The target is a signal peptide-containing protein from Acinetobacter.

Target sequence: MKSFLISGAFALSLFSTLANAEYYKVYIKRDDSNIYMDTQAKLIIKTKYCYEYIYGEEAILIYDKYSYSNQLIFKNGEKCDVDWIAVIQ

Starting binder: GERRRMEERMRRMREQMKKNKQMEKWLRKLKKLRKRRKKLKKGSKDSKKVSRQIEELQKIIWGALPEPNPSPDPDPPPPKNFFYFDKNGQQQ

Nothing here rests on measurement; every structure and every outcome is a computed prediction.

## Round 1: L27I

We begin in the binder's first helix with L27I. The starting design has no reliable pose, so we can't say what the leucine touches. With L27I applied, predicted binding is roughly maintained. Moving the side chain's branch point leaves the pose just as uncertain, and the start remains our parent, the design we edit next.

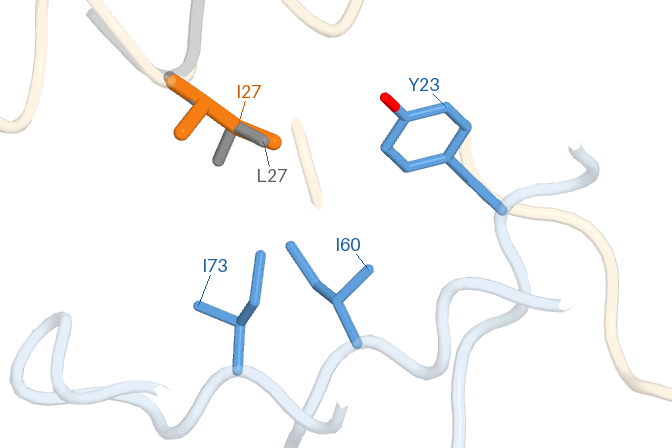
L27I near target Y23, I60 and I73, with the old side chain gray, the new one orange and target residues blue. Here and below, any dashes link polar atoms that lie close in one sampled model; the description keeps to bonds found in a majority of the models.

## Round 2: N20I and F83I

Next come N20I in the first helix and F83I in the binder's strand, neither with known contacts. In this variant, the binder's predicted hold on the target is weaker. We have traded an amide and an aromatic ring for branched hydrocarbons, but with no dependable pose, contacts can't explain the loss.

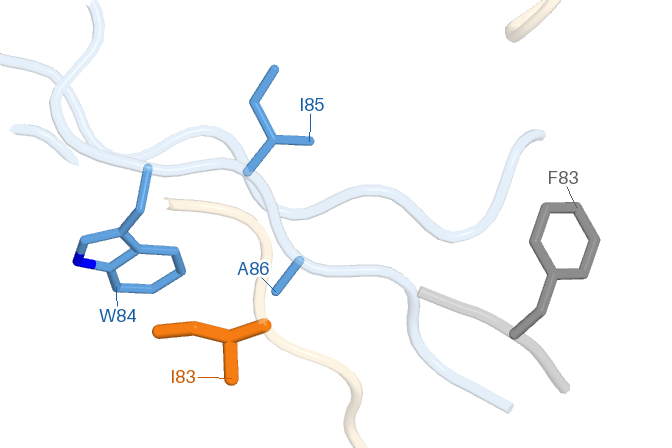
F83I near target W84, I85 and A86, with the old binder overlaid on the new pose.

## Round 3: P68R

P68R swaps a rigid proline in the binder's loop, its partners unknown, for a flexible, positive arginine. It would seem that P68R leaves computed affinity lower. The pose is still unresolved, so the reason stays open.

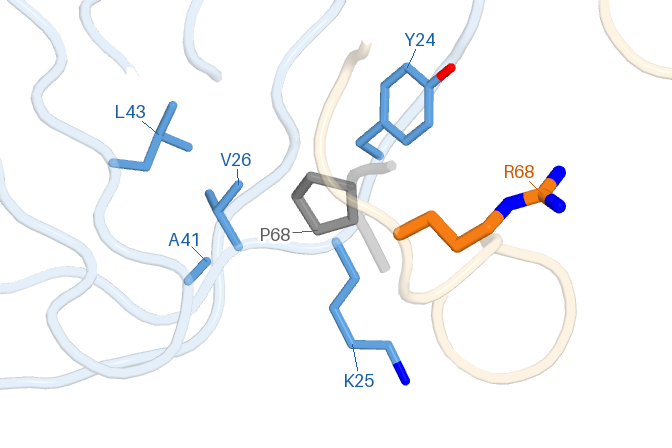
P68R beside target Y24, K25, V26, A41 and L43.

## Round 4: N88E and G89L

Near the binder's tail, where we again can't assign contacts, N88E adds a charge and G89L adds bulk. With both, this binder is predicted to grip the target about the same. No clear pose emerges, and we keep the parent.

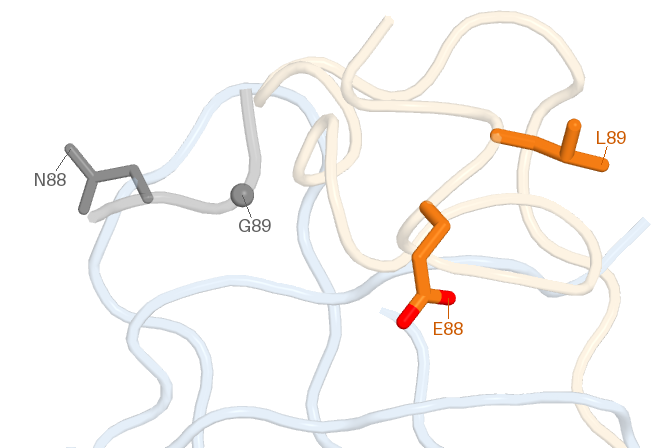
N88E and G89L, with the old binder overlaid on the new pose and no target residue near enough to draw.

## Round 5: W62Y

Now to the second helix, where W62Y replaces a tryptophan of uncertain placement. Here's what W62Y does to this binder: it raises predicted affinity greatly.

We now have a pose to read. Binder Y62 lies against target K25, E58, A59 and I60, and its backbone hydrogen-bonds to that lysine. The smaller ring probably fits this partly polar patch better than the bulky indole. This variant becomes the parent.

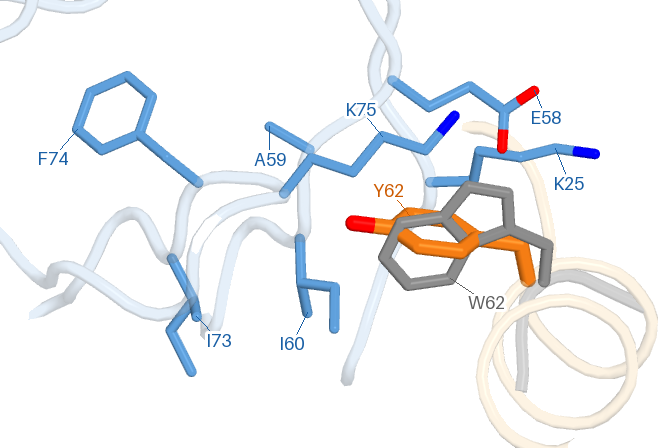
W62Y among target K25, E58, A59, I60 and K75.

## Round 6: Y62W and Y84M

Y62W puts tryptophan back on that patch, while Y84M replaces a strand tyrosine resting on target V87 and Q89. With both applied, modelled binding is sharply reduced.

Binder W62 keeps the backbone bond to target K25 but packs only against E58, and binder M84 touches target Q89 without V87. Round 5 suggests the tryptophan could account for much of the drop; the methionine's share isn't isolated.

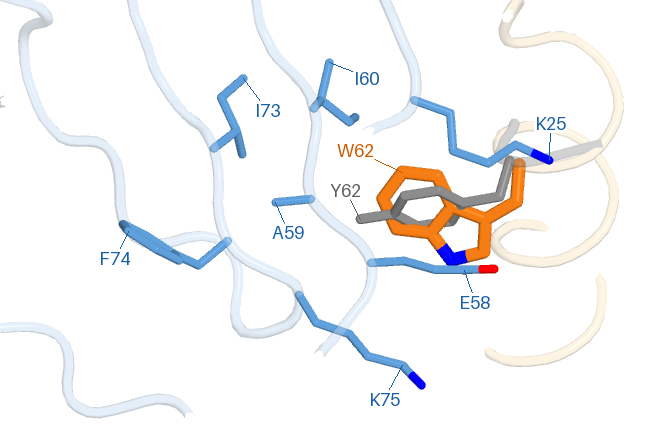
Y62W among target K25, E58, A59, I60 and K75.

## Round 7: L65K

L65K changes a loop leucine nestled among target Y23, Y24, K25 and I60. In the L65K variant, the binder's predicted hold is far weaker. The pose becomes unreliable. Presumably a charged side chain is a poor substitute against these rings and hydrocarbons, especially beside a target lysine.

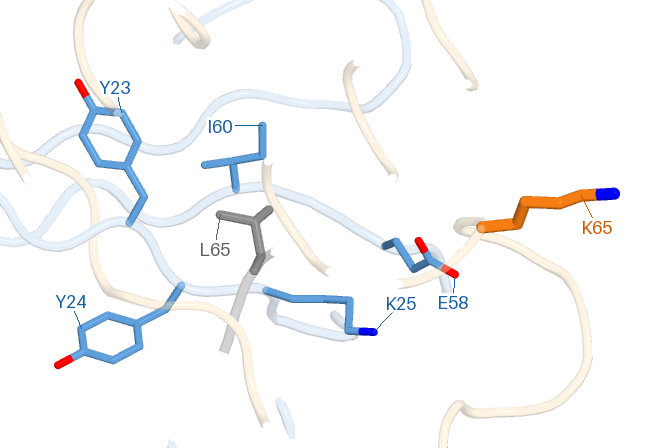
L65K overlaid on the earlier design's pose, near target Y23, Y24, K25 and I60.

## Round 8: M23W

Back in the first helix, M23W enlarges a methionine that leans on target Y23. It would seem that M23W leaves predicted affinity lower. The tryptophan touches the same tyrosine, so the contacts don't explain this. Perhaps a flexible chain settles against that ring more easily.

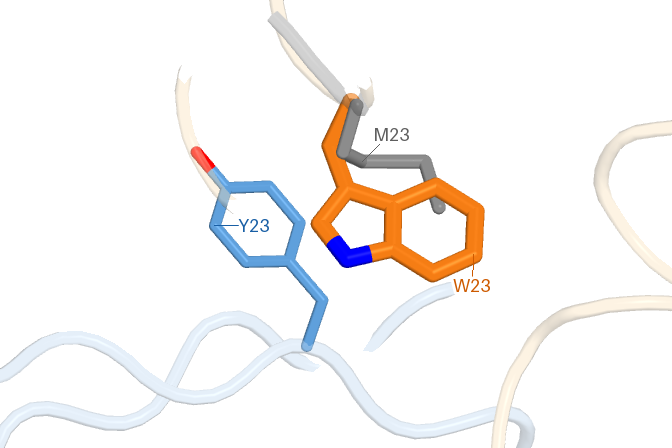
M23W beside target Y23.

## Round 9: N20M

One turn away, binder N20 hydrogen-bonds to the backbone of target L18 and A21 and touches target Y23. With N20M, this binder is expected to grip the target much worse. It can no longer be placed with confidence. Methionine lacks the amide, so losing those hydrogen bonds is a likely cause.

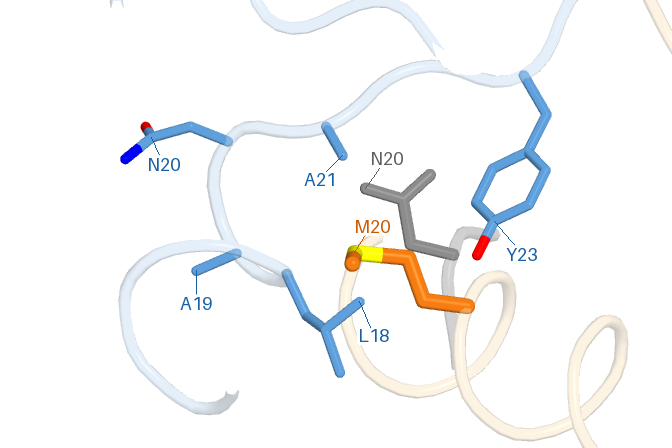
Binder edit N20M near target L18, A19, A21 and Y23.

## Round 10: N20V

N20V replaces that same hydrogen-bonding asparagine with a small, branched side chain. Here's what N20V does: it lowers computed affinity steeply. Again the pose is uncertain. Both a long and a short nonpolar residue fare badly, which suggests that the polar group matters more than size.

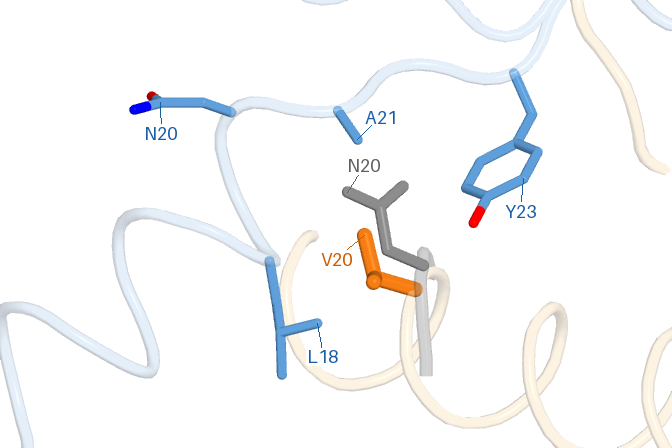
Binder edit N20V near target L18, A21 and Y23.

## Round 11: E67K and F83Y

E67K reverses a loop charge that only grazes target Y24 and K25. F83Y alters a strand residue that rests on target W84 and pairs, backbone to backbone, with target I85 and V87. With both applied, predicted binding is essentially maintained.

Both positions keep their contacts, and binder N20 picks up packing against target L18. Neither the new charge nor the hydroxyl seems to find a partner. The parent stays.

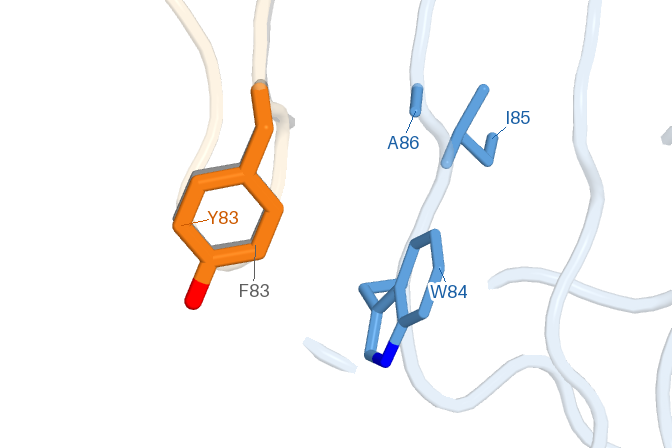
F83Y alongside target W84, I85 and A86.

## Round 12: Q58H and E67F

Q58H changes a second-helix glutamine that hydrogen-bonds to the backbone of target K75, and E67F replaces that lightly engaged glutamate. In this variant, the binder's modelled hold is about unchanged.

Binder H58 preserves the bond and adds packing against target K75, while binder F67 meets target K25. The added contact apparently buys little, and neither edit is carried forward.

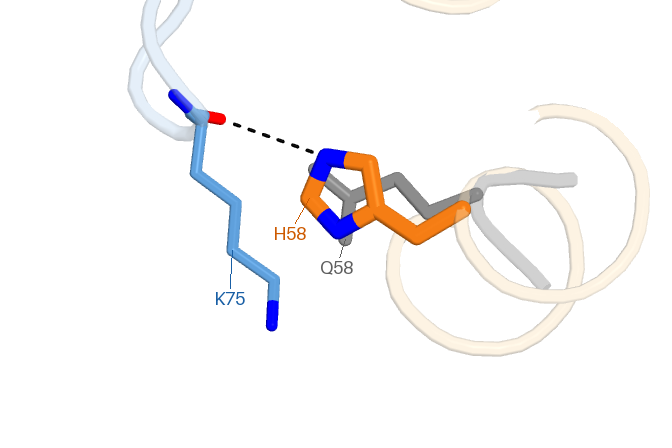
Q58H beside target K75.

## Round 13: E67H

Now E67H alone, at the glutamate that skims target Y24 and K25. It would seem that E67H leaves predicted affinity about where it was. The histidine rests against target K25. With lysine, phenylalanine and histidine all tolerated, binder position 67 looks peripheral. We keep the parent.

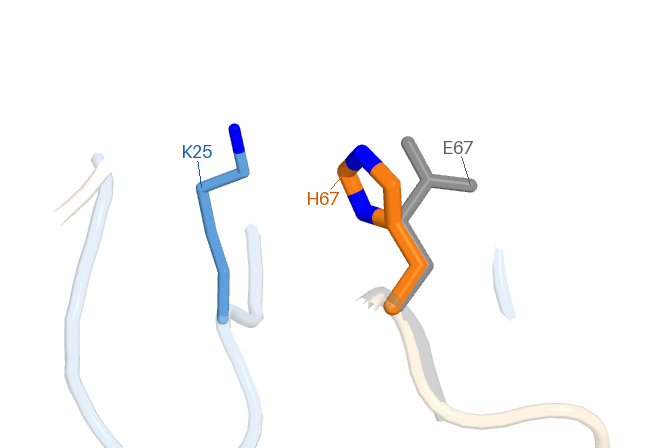
E67H beside target K25.

## Round 14: P70L and P76E

P70L and P76E replace two loop prolines. The first only brushes target A41, V87 and Q89; the second sits against target K65. With these edits, the binder is predicted to grip the target better.

Binder L70 reaches target Y24, L43 and Y63, while binder E76 forms a salt bridge with target K65 and a hydrogen bond to target Y66. The backbone of binder N69 also bonds to target Y24, though binder P68 leaves target V26. Hydrophobic packing and charge pairing may both help, but we can't divide the credit. Both edits enter the parent.

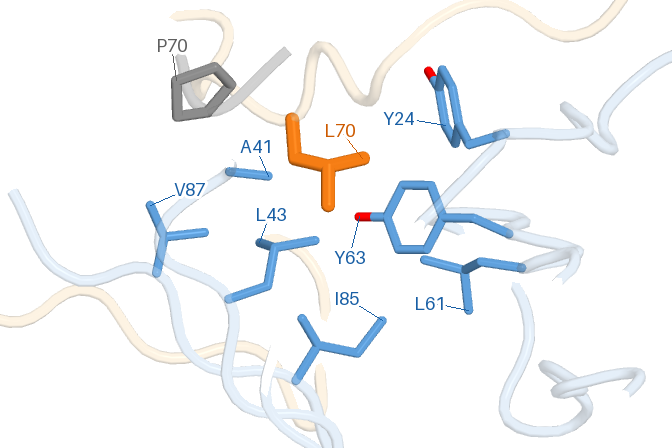
P70L among target Y24, L43, Y63, I85 and V87.

## Round 15: P68I and N69F

P68I replaces a proline lying on target Y24, A41 and L43, and N69F changes its neighbor, whose backbone bonds to target Y24. Here's what the pair does: it lowers expected affinity.

Binder I68 loses target A41, binder F69 finds no lasting contact, and binder L70 slips off target Y24 and L43. Binder M17 does gain target A19. The loop plausibly shifts out of its favored shape, though either edit could be responsible.

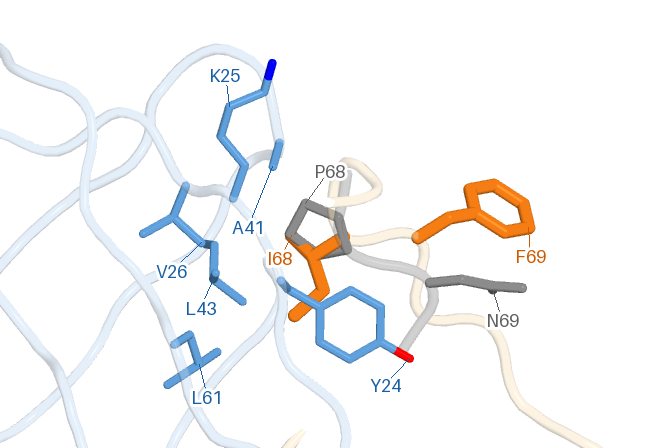
P68I and N69F near target Y24, K25, V26, A41 and L43.

## Round 16: P66G and F83Y

P66G removes a loop ring that touches target Y24, at a residue backbone-paired with target K25. F83Y returns to the strand position over target W84. With both applied, computed binding is roughly maintained.

The backbone bonds survive at both positions, while packing lapses between binder 66 and target Y24, binder 83 and target A86, and binder P68 and target A41. The backbone pairing may matter more than those touches. The parent stands.

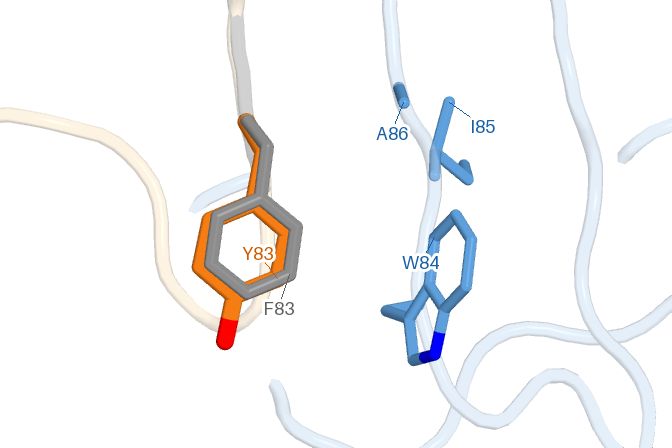
F83Y next to target W84, I85 and A86.

## Round 17: F82V

F82V shrinks a strand phenylalanine that contacts target Y63, I85 and V87. In the F82V variant, the binder's predicted hold is far stronger.

The valine itself touches only target Y63, but look at its surroundings. Binder L70 trades target L43 for I85, binder N81 hydrogen-bonds to the backbone of target D83, and binder Y84 reaches target Q89. Valine suits strands, and removing the ring probably lets its neighbors settle in. We carry F82V forward.

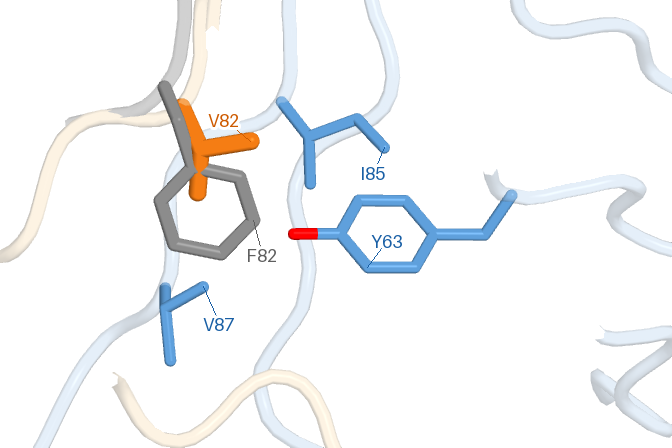
F82V beside target Y63, I85 and V87.

## Round 18: L70W

L70W enlarges the loop leucine now seated on target Y24, Y63, I85 and V87. It would seem that L70W leaves modelled affinity far lower.

The tryptophan keeps those partners, adds target L43 and L61, and hydrogen-bonds to target Y24; binder P68 also regains target V26. Yet binder N69 loses its bond to target Y24, and binder E76 its bond to target Y66. The large ring may gain its contacts by distorting the loop.

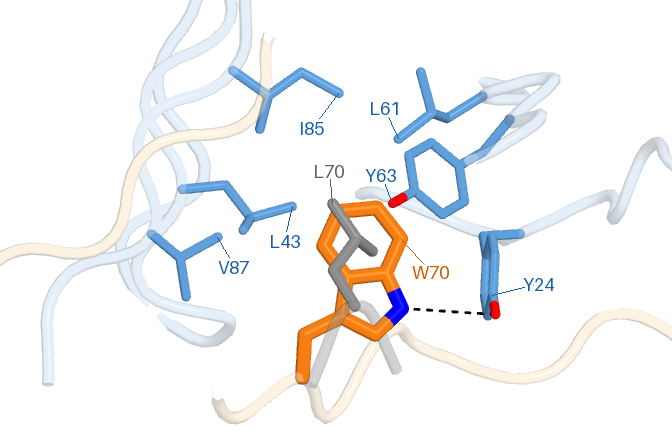
L70W among target Y24, L43, L61, Y63, I85 and V87.

## The resulting design

The best design overall comes from round 17. It carries W62Y, P70L, P76E and F82V, and is predicted to bind far better than the start.

Final binder: GERRRMEERMRRMREQMKKNKQMEKWLRKLKKLRKRRKKLKKGSKDSKKVSRQIEELQKIIYGALPEPNLSPDPDEPPPKNVFYFDKNGQQQ

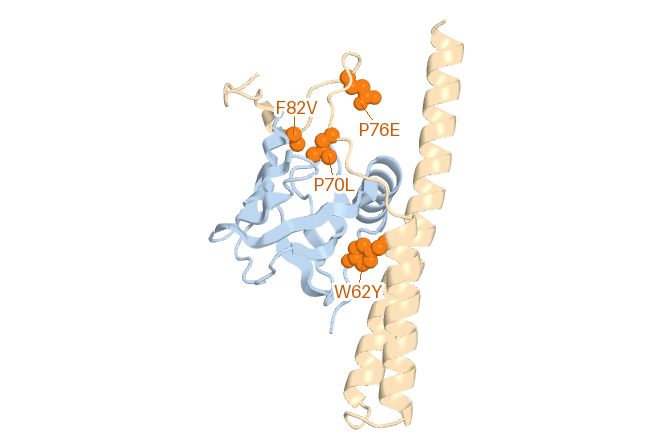
The whole final complex, with the target pale blue, the binder pale orange and side chains that differ from the start as orange spheres.

So what does this target want? In the binder's helices, the predictions favor asparagine at 20, whose amide reaches the backbone of target L18 and A21, and methionine over tryptophan at 23, against target Y23. At binder 62 they strongly prefer tyrosine to tryptophan, lying across target K25 and E58 through I60.

In the binder's loop, they favor moderate hydrophobic side chains: leucine at 65 against target Y23, Y24 and I60, and leucine at 70 against target Y24, Y63, I85 and V87. The latter is favored together with glutamate at binder 76, facing target K65 and Y66. Binder P68 and N69 seem best left in place, while binder 67 accepts varied chemistry.

Along the binder's strand, they favor backbone pairing with target I85, V87 and Q89, a compact valine at binder 82, and either phenylalanine or tyrosine at binder 83, over target W84.

And they steer us away from nonpolar replacements at binder 20, lysine at 65, and oversized rings at 23, 62, 70 and 82. On this target, a side chain that leaves room for its neighbors can be predicted to bind better than one that touches more.